# Substitutions in a minibinder against glutathione-specific gamma-glutamylcyclotransferase

Target, glutathione-specific gamma-glutamylcyclotransferase from Enterobacterales: MFGRLGVGRYLSDDERHASMLEMLQSRPEGEGIWIFAYGSLIWNPALEFDLSYRGVLKNWKRAFCMKLTAGRATGDSHGRMLALVPGTGTEGIAYRLRENDLQYELVVLWKREMSTTSYIPKWEQVELYNGEVITALVFVMSQNDANFDCNYESENVAECIARAQGPLGTNADYLHRLNNALEENNVTDEYILQLAEKVAKMHACKEHLQ

Starting minibinder, 72 residues: QEPKYTEEELIKEYYGVIAILRALGQEDKADYLAAVKRQYEESGSEESFLFWENEVELIQLIAPGIIRRRQQ

In silico complex, binder last:
Amino acid sequence: MFGRLGVGRYLSDDERHASMLEMLQSRPEGEGIWIFAYGSLIWNPALEFDLSYRGVLKNWKRAFCMKLTAGRATGDSHGRMLALVPGTGTEGIAYRLRENDLQYELVVLWKREMSTTSYIPKWEQVELYNGEVITALVFVMSQNDANFDCNYESENVAECIARAQGPLGTNADYLHRLNNALEENNVTDEYILQLAEKVAKMHACKEHLQ
Amino acid sequence: QEPKYTEEELIKEYYGVIAILRALGQEDKADYLAAVKRQYEESGSEESFLFWENEVELIQLIAPGIIRRRQQ
């Protein structure tokens, strides 16, 4: 459900709290805090919010750039997880957390997203489909992290996702949940669509040969 | 990071959370958490224990929100 796999170094509660406070000290002006969802927050937000809009996060793109060795993978068959890397932009969902909910909701969000050193929290501009530009909290890939794999455009990514599985399920199920959630929310991402199609074709071919 | 709980303590918290999730009809979350426990049982690693601990605590934190959303 929450699906955050324990790759990278686990952060202590004190480290997570310090990270959260640092971001709050530089929070944008305005009522509440916007969160940009591009992955599991889309189909499983588990957050209380009062506004929701589709929007475009500029200068970032989705990539299966995080190497997995557990959860939906094993040490013998590595998988991939989603993050954001520098790019030309990506569409997602912006949620606004109510001001009175911030303390509770941000603690939950940090425990969920900042369980390890693999992500970096940032304030980034999002152009909402209602015409407004807002500054949102987003969690992006730490490219200095040991789990970062810069070959996220290679054909091998589809093969890894198609094969990898572990106690928490298959890596392909994670990708298909993402693709379905994007489709259901009318969010377009060609990289994800093409990757989901490649993995589905690999599975169809494998079942035929069995 | 070092574990907050002993294994015995975490098992107690885990079953408490599982009971709440099933009572709320949240079978998918309960099944997920059971799979996380199995991940630890199969590996025995401190990393998988910390993951299990984190997921148990995370569900404890969100439980009030689950109840509120069901009542809407």

The site comprised the target's N-terminal stretch (Met1 to Asp13), a helix bearing Tyr104, Val108, Lys111 and Arg112, and loops around Glu48, Gly71 and Leu168. The binder met it with its second and third helices and its N-terminal loop. All structures and outcomes here were computed, by predicting each complex and assessing its interface, and none was measured.

Each variant was made from, and compared with, the best design at that point, called the template.

## 1. Lys4Glu

When Lys4Glu was introduced into the starting design, predicted binding declined. Lys4, in the binder's N-terminal loop, had formed a salt bridge with target Asp13 while lying near the like charge of target Lys111. Glutamate made no steady contact, which suggested that the bridge outweighed any repulsion. Lysine was retained.

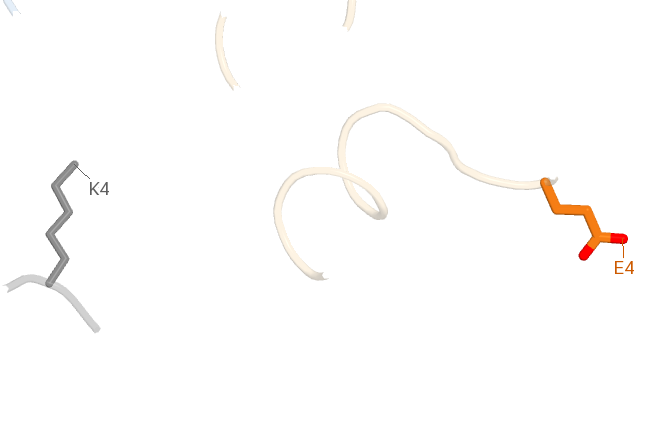
Lys4Glu with the old binder laid onto the new pose, old side chain gray and new orange; target residues, blue in close-ups, are too distant to appear. These views use one predicted model apiece and draw its polar contacts as dashes; the description keeps to bonds found in a majority of the models.

## 2. Gln39Thr

For Gln39Thr, the prediction was that binding went up. Gln39, on helix 2, had hydrogen-bonded to the backbone of target Gly71 and rested against target Pro167. Threonine kept only the Pro167 contact, so the contacts did not readily explain the gain. This variant became the template.

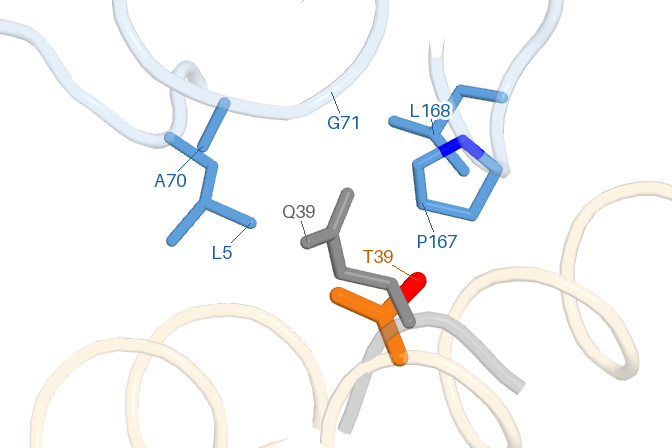
Gln39Thr with target Leu5, Ala70, Gly71, Pro167 and Leu168.

## 3. Glu55Leu and Leu58Phe

Modelled binding after Glu55Leu and Leu58Phe was greatly reduced, and the binder could not be placed reliably. On helix 3, Glu55 had hydrogen-bonded to the backbone of target Phe2 and Gly3, while Leu58 lay against target Val108, Lys111 and Arg112. A leucine side chain cannot make those bonds, and phenylalanine may have crowded the target helix. Either could have been responsible, and neither was kept.

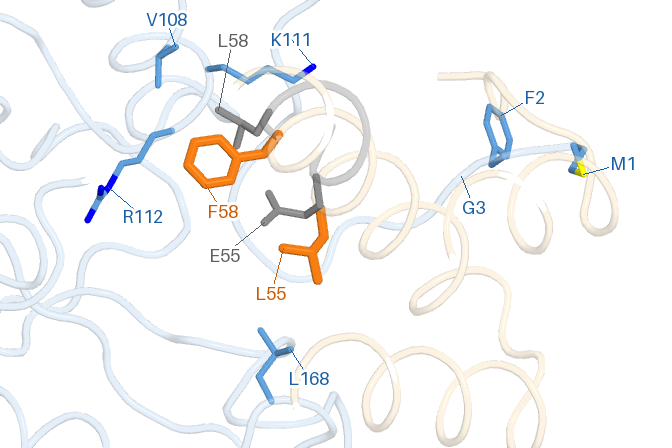
Leu58Phe and Glu55Leu with target Phe2, Gly3, Val108, Lys111 and Arg112.

## 4. Asn54His

With Asn54His in the template, predicted binding held steady. Histidine preserved this helix 3 position's packing against target Tyr10 and Lys111 and its bond to the Lys111 backbone. It reached target Ser115 but lost the hydrogen bond to the Lys111 side chain, and neighbouring contacts shifted. Gains and losses apparently cancelled, and Asn54 stayed.

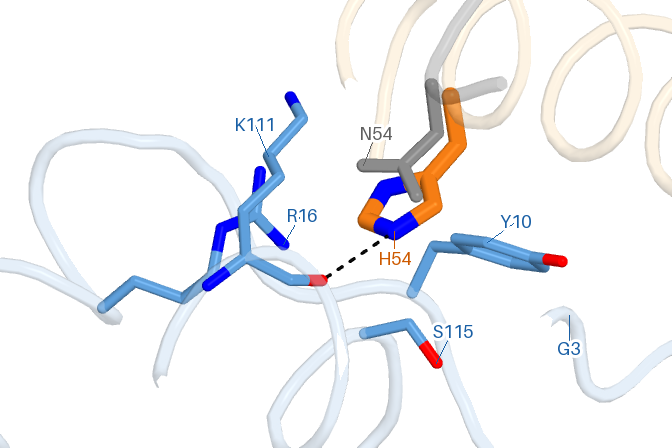
Asn54His with target Tyr10, Lys111 and Ser115.

## 5. Leu58His

The computed call for Leu58His was that binding fell sharply. No dependable complex emerged. Leucine had fitted against target Val108, Lys111 and Arg112, whose hydrocarbon portions probably suited it better than a polar ring. The template kept Leu58.

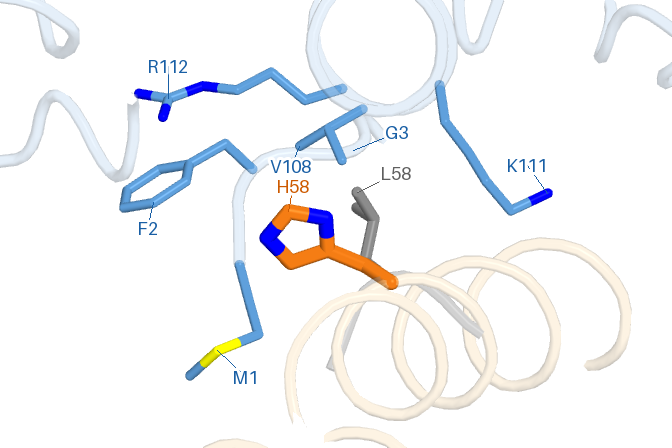
Leu58His laid onto the template's pose, with target Phe2, Val108, Lys111 and Arg112.

## 6. Lys29Ile, Leu50Ile and Phe51Ser

Expected binding after Lys29Ile, Leu50Ile and Phe51Ser was reduced. The isoleucines, on helices 2 and 3, still touched target Met1 and Tyr10 respectively. Phe51 had spread across target Gly3, Arg4, Leu5, Tyr10 and Leu168, whereas serine kept only Leu5 and Tyr10, adding hydrogen bonds to Tyr10 and the Gly6 backbone. Lost nonpolar coverage was a plausible cause, though serine was not tested alone. All three substitutions were dropped.

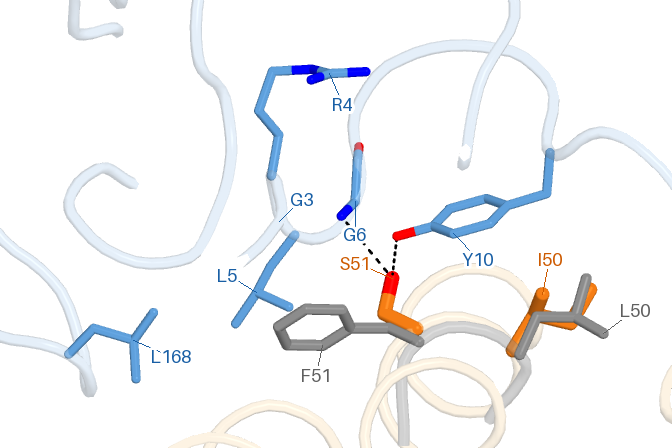
Phe51Ser and Leu50Ile with target Leu5, Gly6, Tyr10 and Leu168.

## 7. Gln1Ile, Lys4Asn and Asn54Glu

When Gln1Ile, Lys4Asn and Asn54Glu were introduced together, predicted binding declined steeply, leaving the binder's position uncertain. Gln1 had lain along target Tyr10 to Ser12, Lys4 had paired with target Asp13, and Asn54 had hydrogen-bonded to target Lys111. Losing the salt bridge probably contributed, as in variant 1, but the effects could not be separated. The template was unchanged.

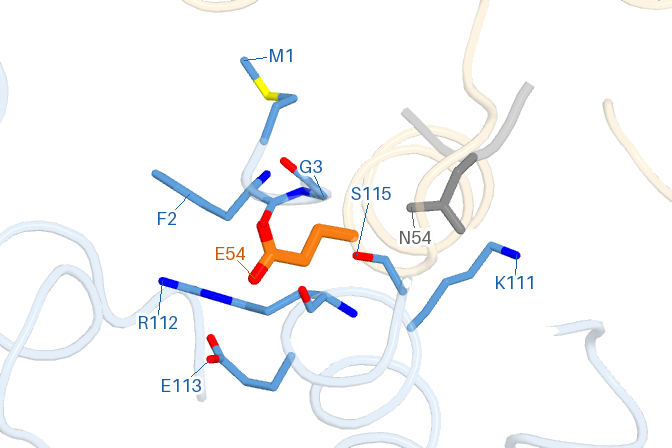
Asn54Glu laid onto the template's pose, with target Lys111, Arg112, Glu113 and Ser115.

## 8. Glu55Phe and Leu61Ile

For Glu55Phe with Leu61Ile, the prediction put binding far lower, with no trustworthy bound arrangement. Phenylalanine could not replace the hydrogen bonds from Glu55 to the target backbone. Leu61, further along helix 3, had touched target Val108 and bonded through its backbone to target Tyr104, a fit that a beta-branched residue may have disturbed. Neither substitution was carried forward.

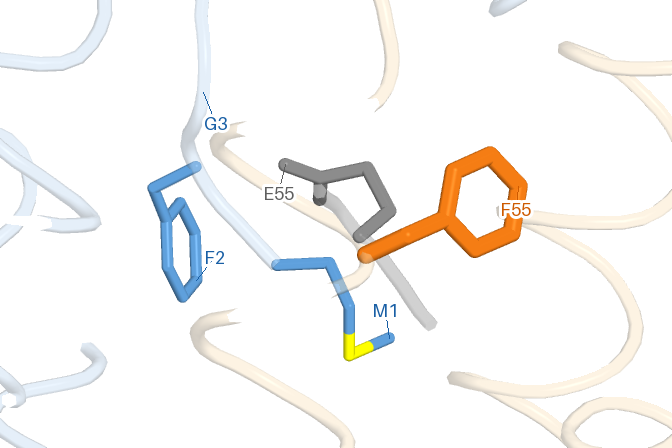
Glu55Phe laid onto the template's pose, with target Met1, Phe2 and Gly3.

## 9. Glu47Asn and Ser48Thr

Computed binding after Glu47Asn and Ser48Thr was much weaker, and no reliable complex was found. Early in helix 3, Glu47 had leaned on target Leu5 and hydrogen-bonded to the Gly6 backbone, while Ser48 only grazed Leu5. The shorter asparagine may have failed to reach that loop, although threonine could also have strained the helix. Both were discarded.

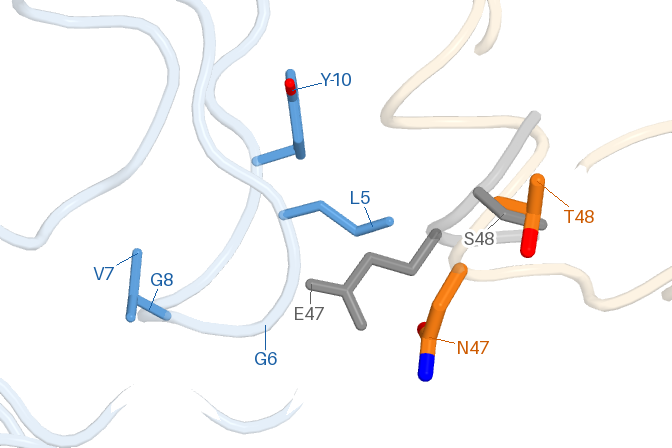
Glu47Asn and Ser48Thr laid onto the template's pose, with target Leu5 to Gly8 and Tyr10.

## 10. Leu50Met and Leu61Gln

Once Leu50Met and Leu61Gln were in place, predicted binding dropped heavily, and the binder had no clear placement. The leucines had covered target Tyr10 and Val108 respectively. Polar glutamine seemed a poor partner for valine, but a cost from methionine could not be excluded. Both leucines remained.

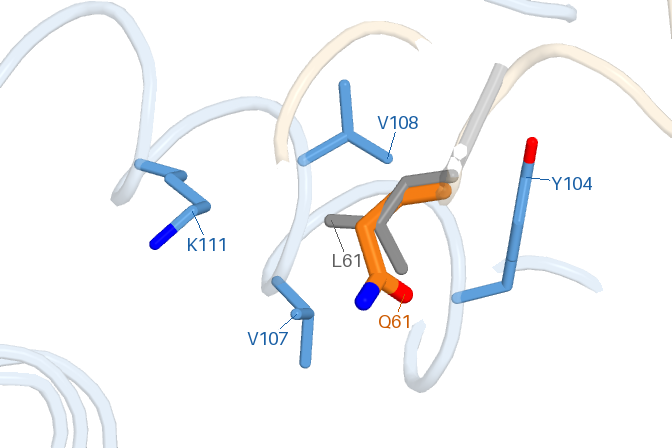
Leu61Gln laid onto the template's pose, with target Tyr104, Val107, Val108 and Lys111.

## 11. Tyr32Val and Leu61Tyr

The modelled result for Tyr32Val with Leu61Tyr was a large fall in binding, with the bound geometry in doubt. Tyr32, on helix 2, had contacted target Met1 and Leu168 and hydrogen-bonded to the Met1 backbone. Valine lacks both that reach and the hydroxyl, while tyrosine at 61 may have been too bulky beside target Val108. The pair was set aside.

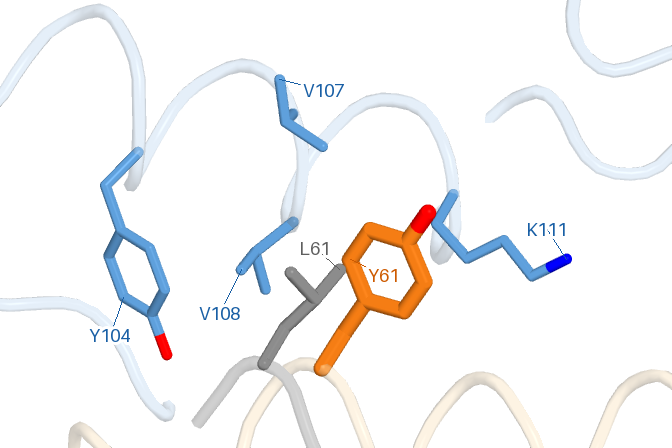
Leu61Tyr with target Tyr104, Val107, Val108 and Lys111.

## 12. Glu47Phe and Phe51Asp

Predicted binding after Glu47Phe and Phe51Asp was severely reduced, and the complex could not be modelled with confidence. Phe47 had no side-chain group to bond with the target's Gly6 backbone, and Asp51 would have put a charge against target Leu5, Tyr10 and Leu168. Both were plausible liabilities, and the template stood.

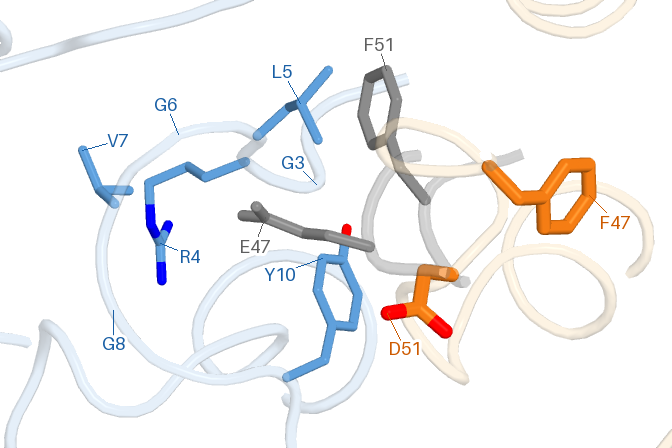
Phe51Asp and Glu47Phe laid onto the template's pose, with target Gly3 to Gly8 and Tyr10.

## 13. Phe51Val

When Phe51Val was introduced alone, predicted binding declined sharply. Valine still touched target Leu5 and Tyr10 but no longer reached Gly3, Arg4 or Leu168. Binder Glu47 and Glu55 also lost hydrogen bonds to the target's N-terminal loop. Hydrophobicity without reach appeared insufficient here, and valine was not adopted.

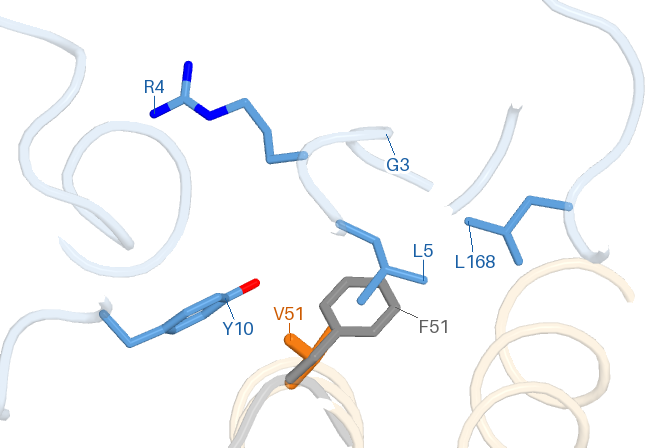
Phe51Val with target Gly3, Arg4, Leu5, Tyr10 and Leu168.

## 14. Glu57Val

For Glu57Val, the computation put binding far down and gave no credible placement. Glu57, on helix 3, had lain against target Lys111 and formed a salt bridge with it, despite the nearby negative charge of target Asp13. Losing that pairing was the likely cause, perhaps compounded by valine's low helix propensity. Glu57 was retained.

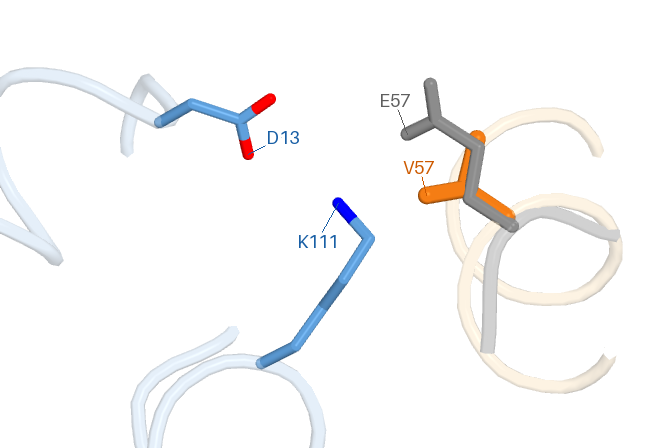
Glu57Val laid onto the template's pose, with target Asp13 and Lys111.

## 15. Gly16Ala and Pro64Ala

Expected binding after Gly16Ala and Pro64Ala was improved. Before and after, position 16 on helix 1 made no steady target contact, and position 64 on helix 3 only brushed target Tyr104. Elsewhere, binder Lys29 and Tyr32 gained contact with target Phe2, and the binder's Gly65 backbone bonded to Tyr104, while Tyr32 left target Met1 and Glu55 lost its bond to Phe2. Alanine favors helices more than glycine or proline does, so either substitution may have steadied the fold. This variant became the template.

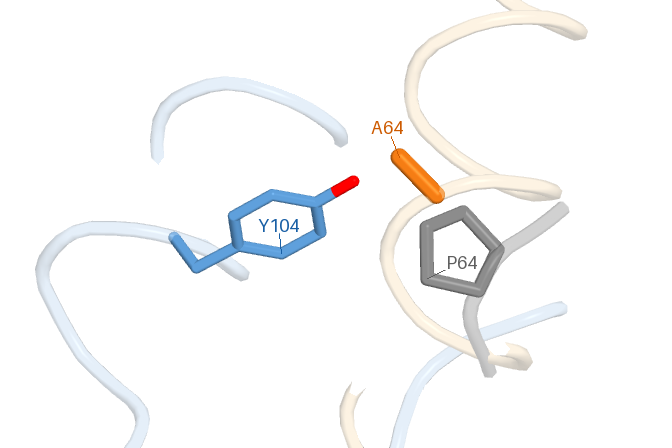
Pro64Ala with target Tyr104.

## 16. Ser45Thr, Phe51Met and Arg68Phe

When Ser45Thr, Phe51Met and Arg68Phe were introduced, predicted binding improved. Met51 kept target Leu5 and Tyr10 and exchanged Gly3, Arg4 and Leu168 for Val7 and Ala70. Binder loop residue 45 still had no steady contact, and residue 68 on helix 3 lost its contact with target Tyr104. Helix 2 contacts also shifted, with Tyr32 gaining target Met1 and Leu168 and Thr39 leaving target Pro167. Long, flexible methionine may have fitted the target loops better, but its effect was not isolated. All three substitutions entered the template.

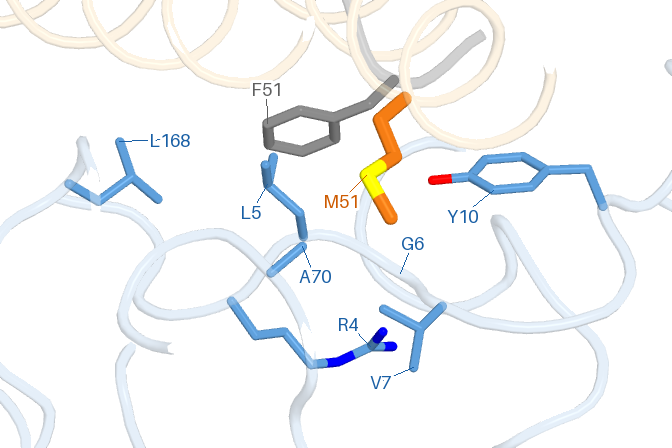
Phe51Met with target Leu5, Val7, Tyr10, Ala70 and Leu168.

## 17. Gln1Met, Glu42Gln and Phe68Arg

The prediction for Gln1Met, Glu42Gln and Phe68Arg was that binding went down. Gln1 had run along target Tyr10, Leu11 and Ser12, but methionine touched only Ser12. Position 42 on helix 2 stayed at the fringe of target Pro167, and the restored Arg68 found no steady partner. The reduced N-terminal contact may have mattered, as may losses elsewhere at target Leu5, Val7 and Gly8. None of the three was kept.

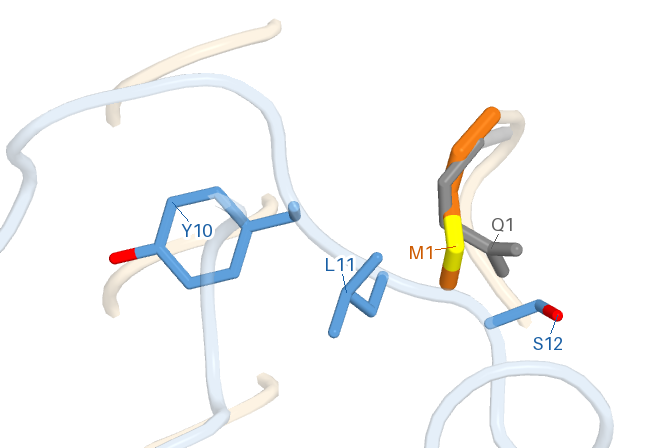
Gln1Met with target Tyr10, Leu11 and Ser12.

## 18. Glu55Lys

Modelled binding after Glu55Lys was greatly reduced. In this template Glu55 rested against target Leu5, and lysine did likewise. However, binder Met51 lost target Val7 and Ala70, and binder Thr39 lost Leu5. A positive charge near target Arg4 and Arg112 may have unsettled the surrounding packing. Glu55 stayed.

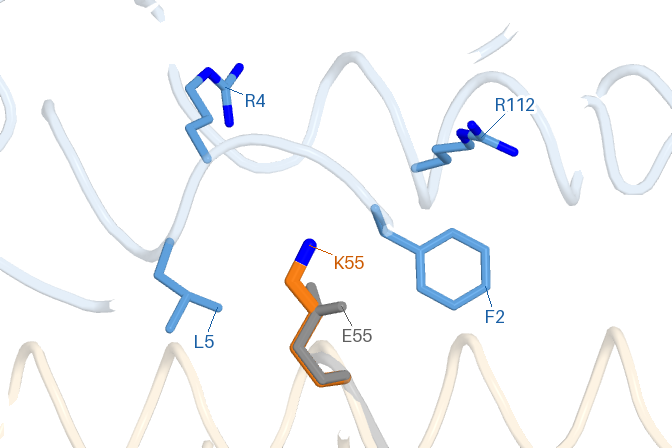
Glu55Lys with target Phe2, Arg4, Leu5 and Arg112.

## The final design and what the predictions favored

The best design was variant 16: QEPKYTEEELIKEYYAVIAILRALGQEDKADYLAAVKRTYEESGTEESFLMWENEVELIQLIAAGIIFRRQQ

It carried Gly16Ala, Gln39Thr, Ser45Thr, Phe51Met, Pro64Ala and Arg68Phe. Its predicted binding was far better than that of the starting design, and its interface was modelled with confidence.

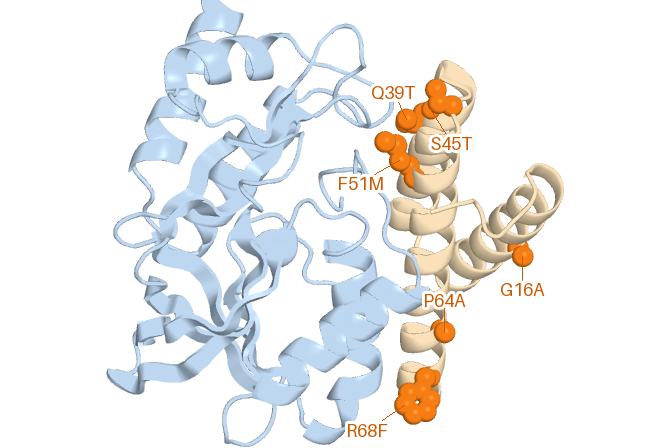
The final complex, with the target pale blue, the binder pale orange and side chains that differ from the start as orange spheres.

The predictions favored nonpolar coverage of the target's N-terminal loop and its Tyr104 to Arg112 helix, mainly by binder helix 3. Position 51 did best with a long hydrophobic side chain, methionine or phenylalanine, against target Leu5 and Tyr10, and position 58 with leucine. Binder Tyr32, Leu50 and Leu61 added packing, though they were only replaced alongside other residues, and the untested Ile59 and Ile62 covered target Phe2. Threonine was preferred to glutamine at 39.

Around that core, the predictions favored Lys4 opposite target Asp13, Glu57 opposite target Lys111, glutamate at 55, and a hydrogen-bonding asparagine or histidine at 54. Combined substitutions gave less direct support for Gln1, Glu47 and helix-forming alanines at 16 and 64. The clearest things to avoid were charge reversal at 4 or 55, valine at 51 or 57, and a polar ring at 58.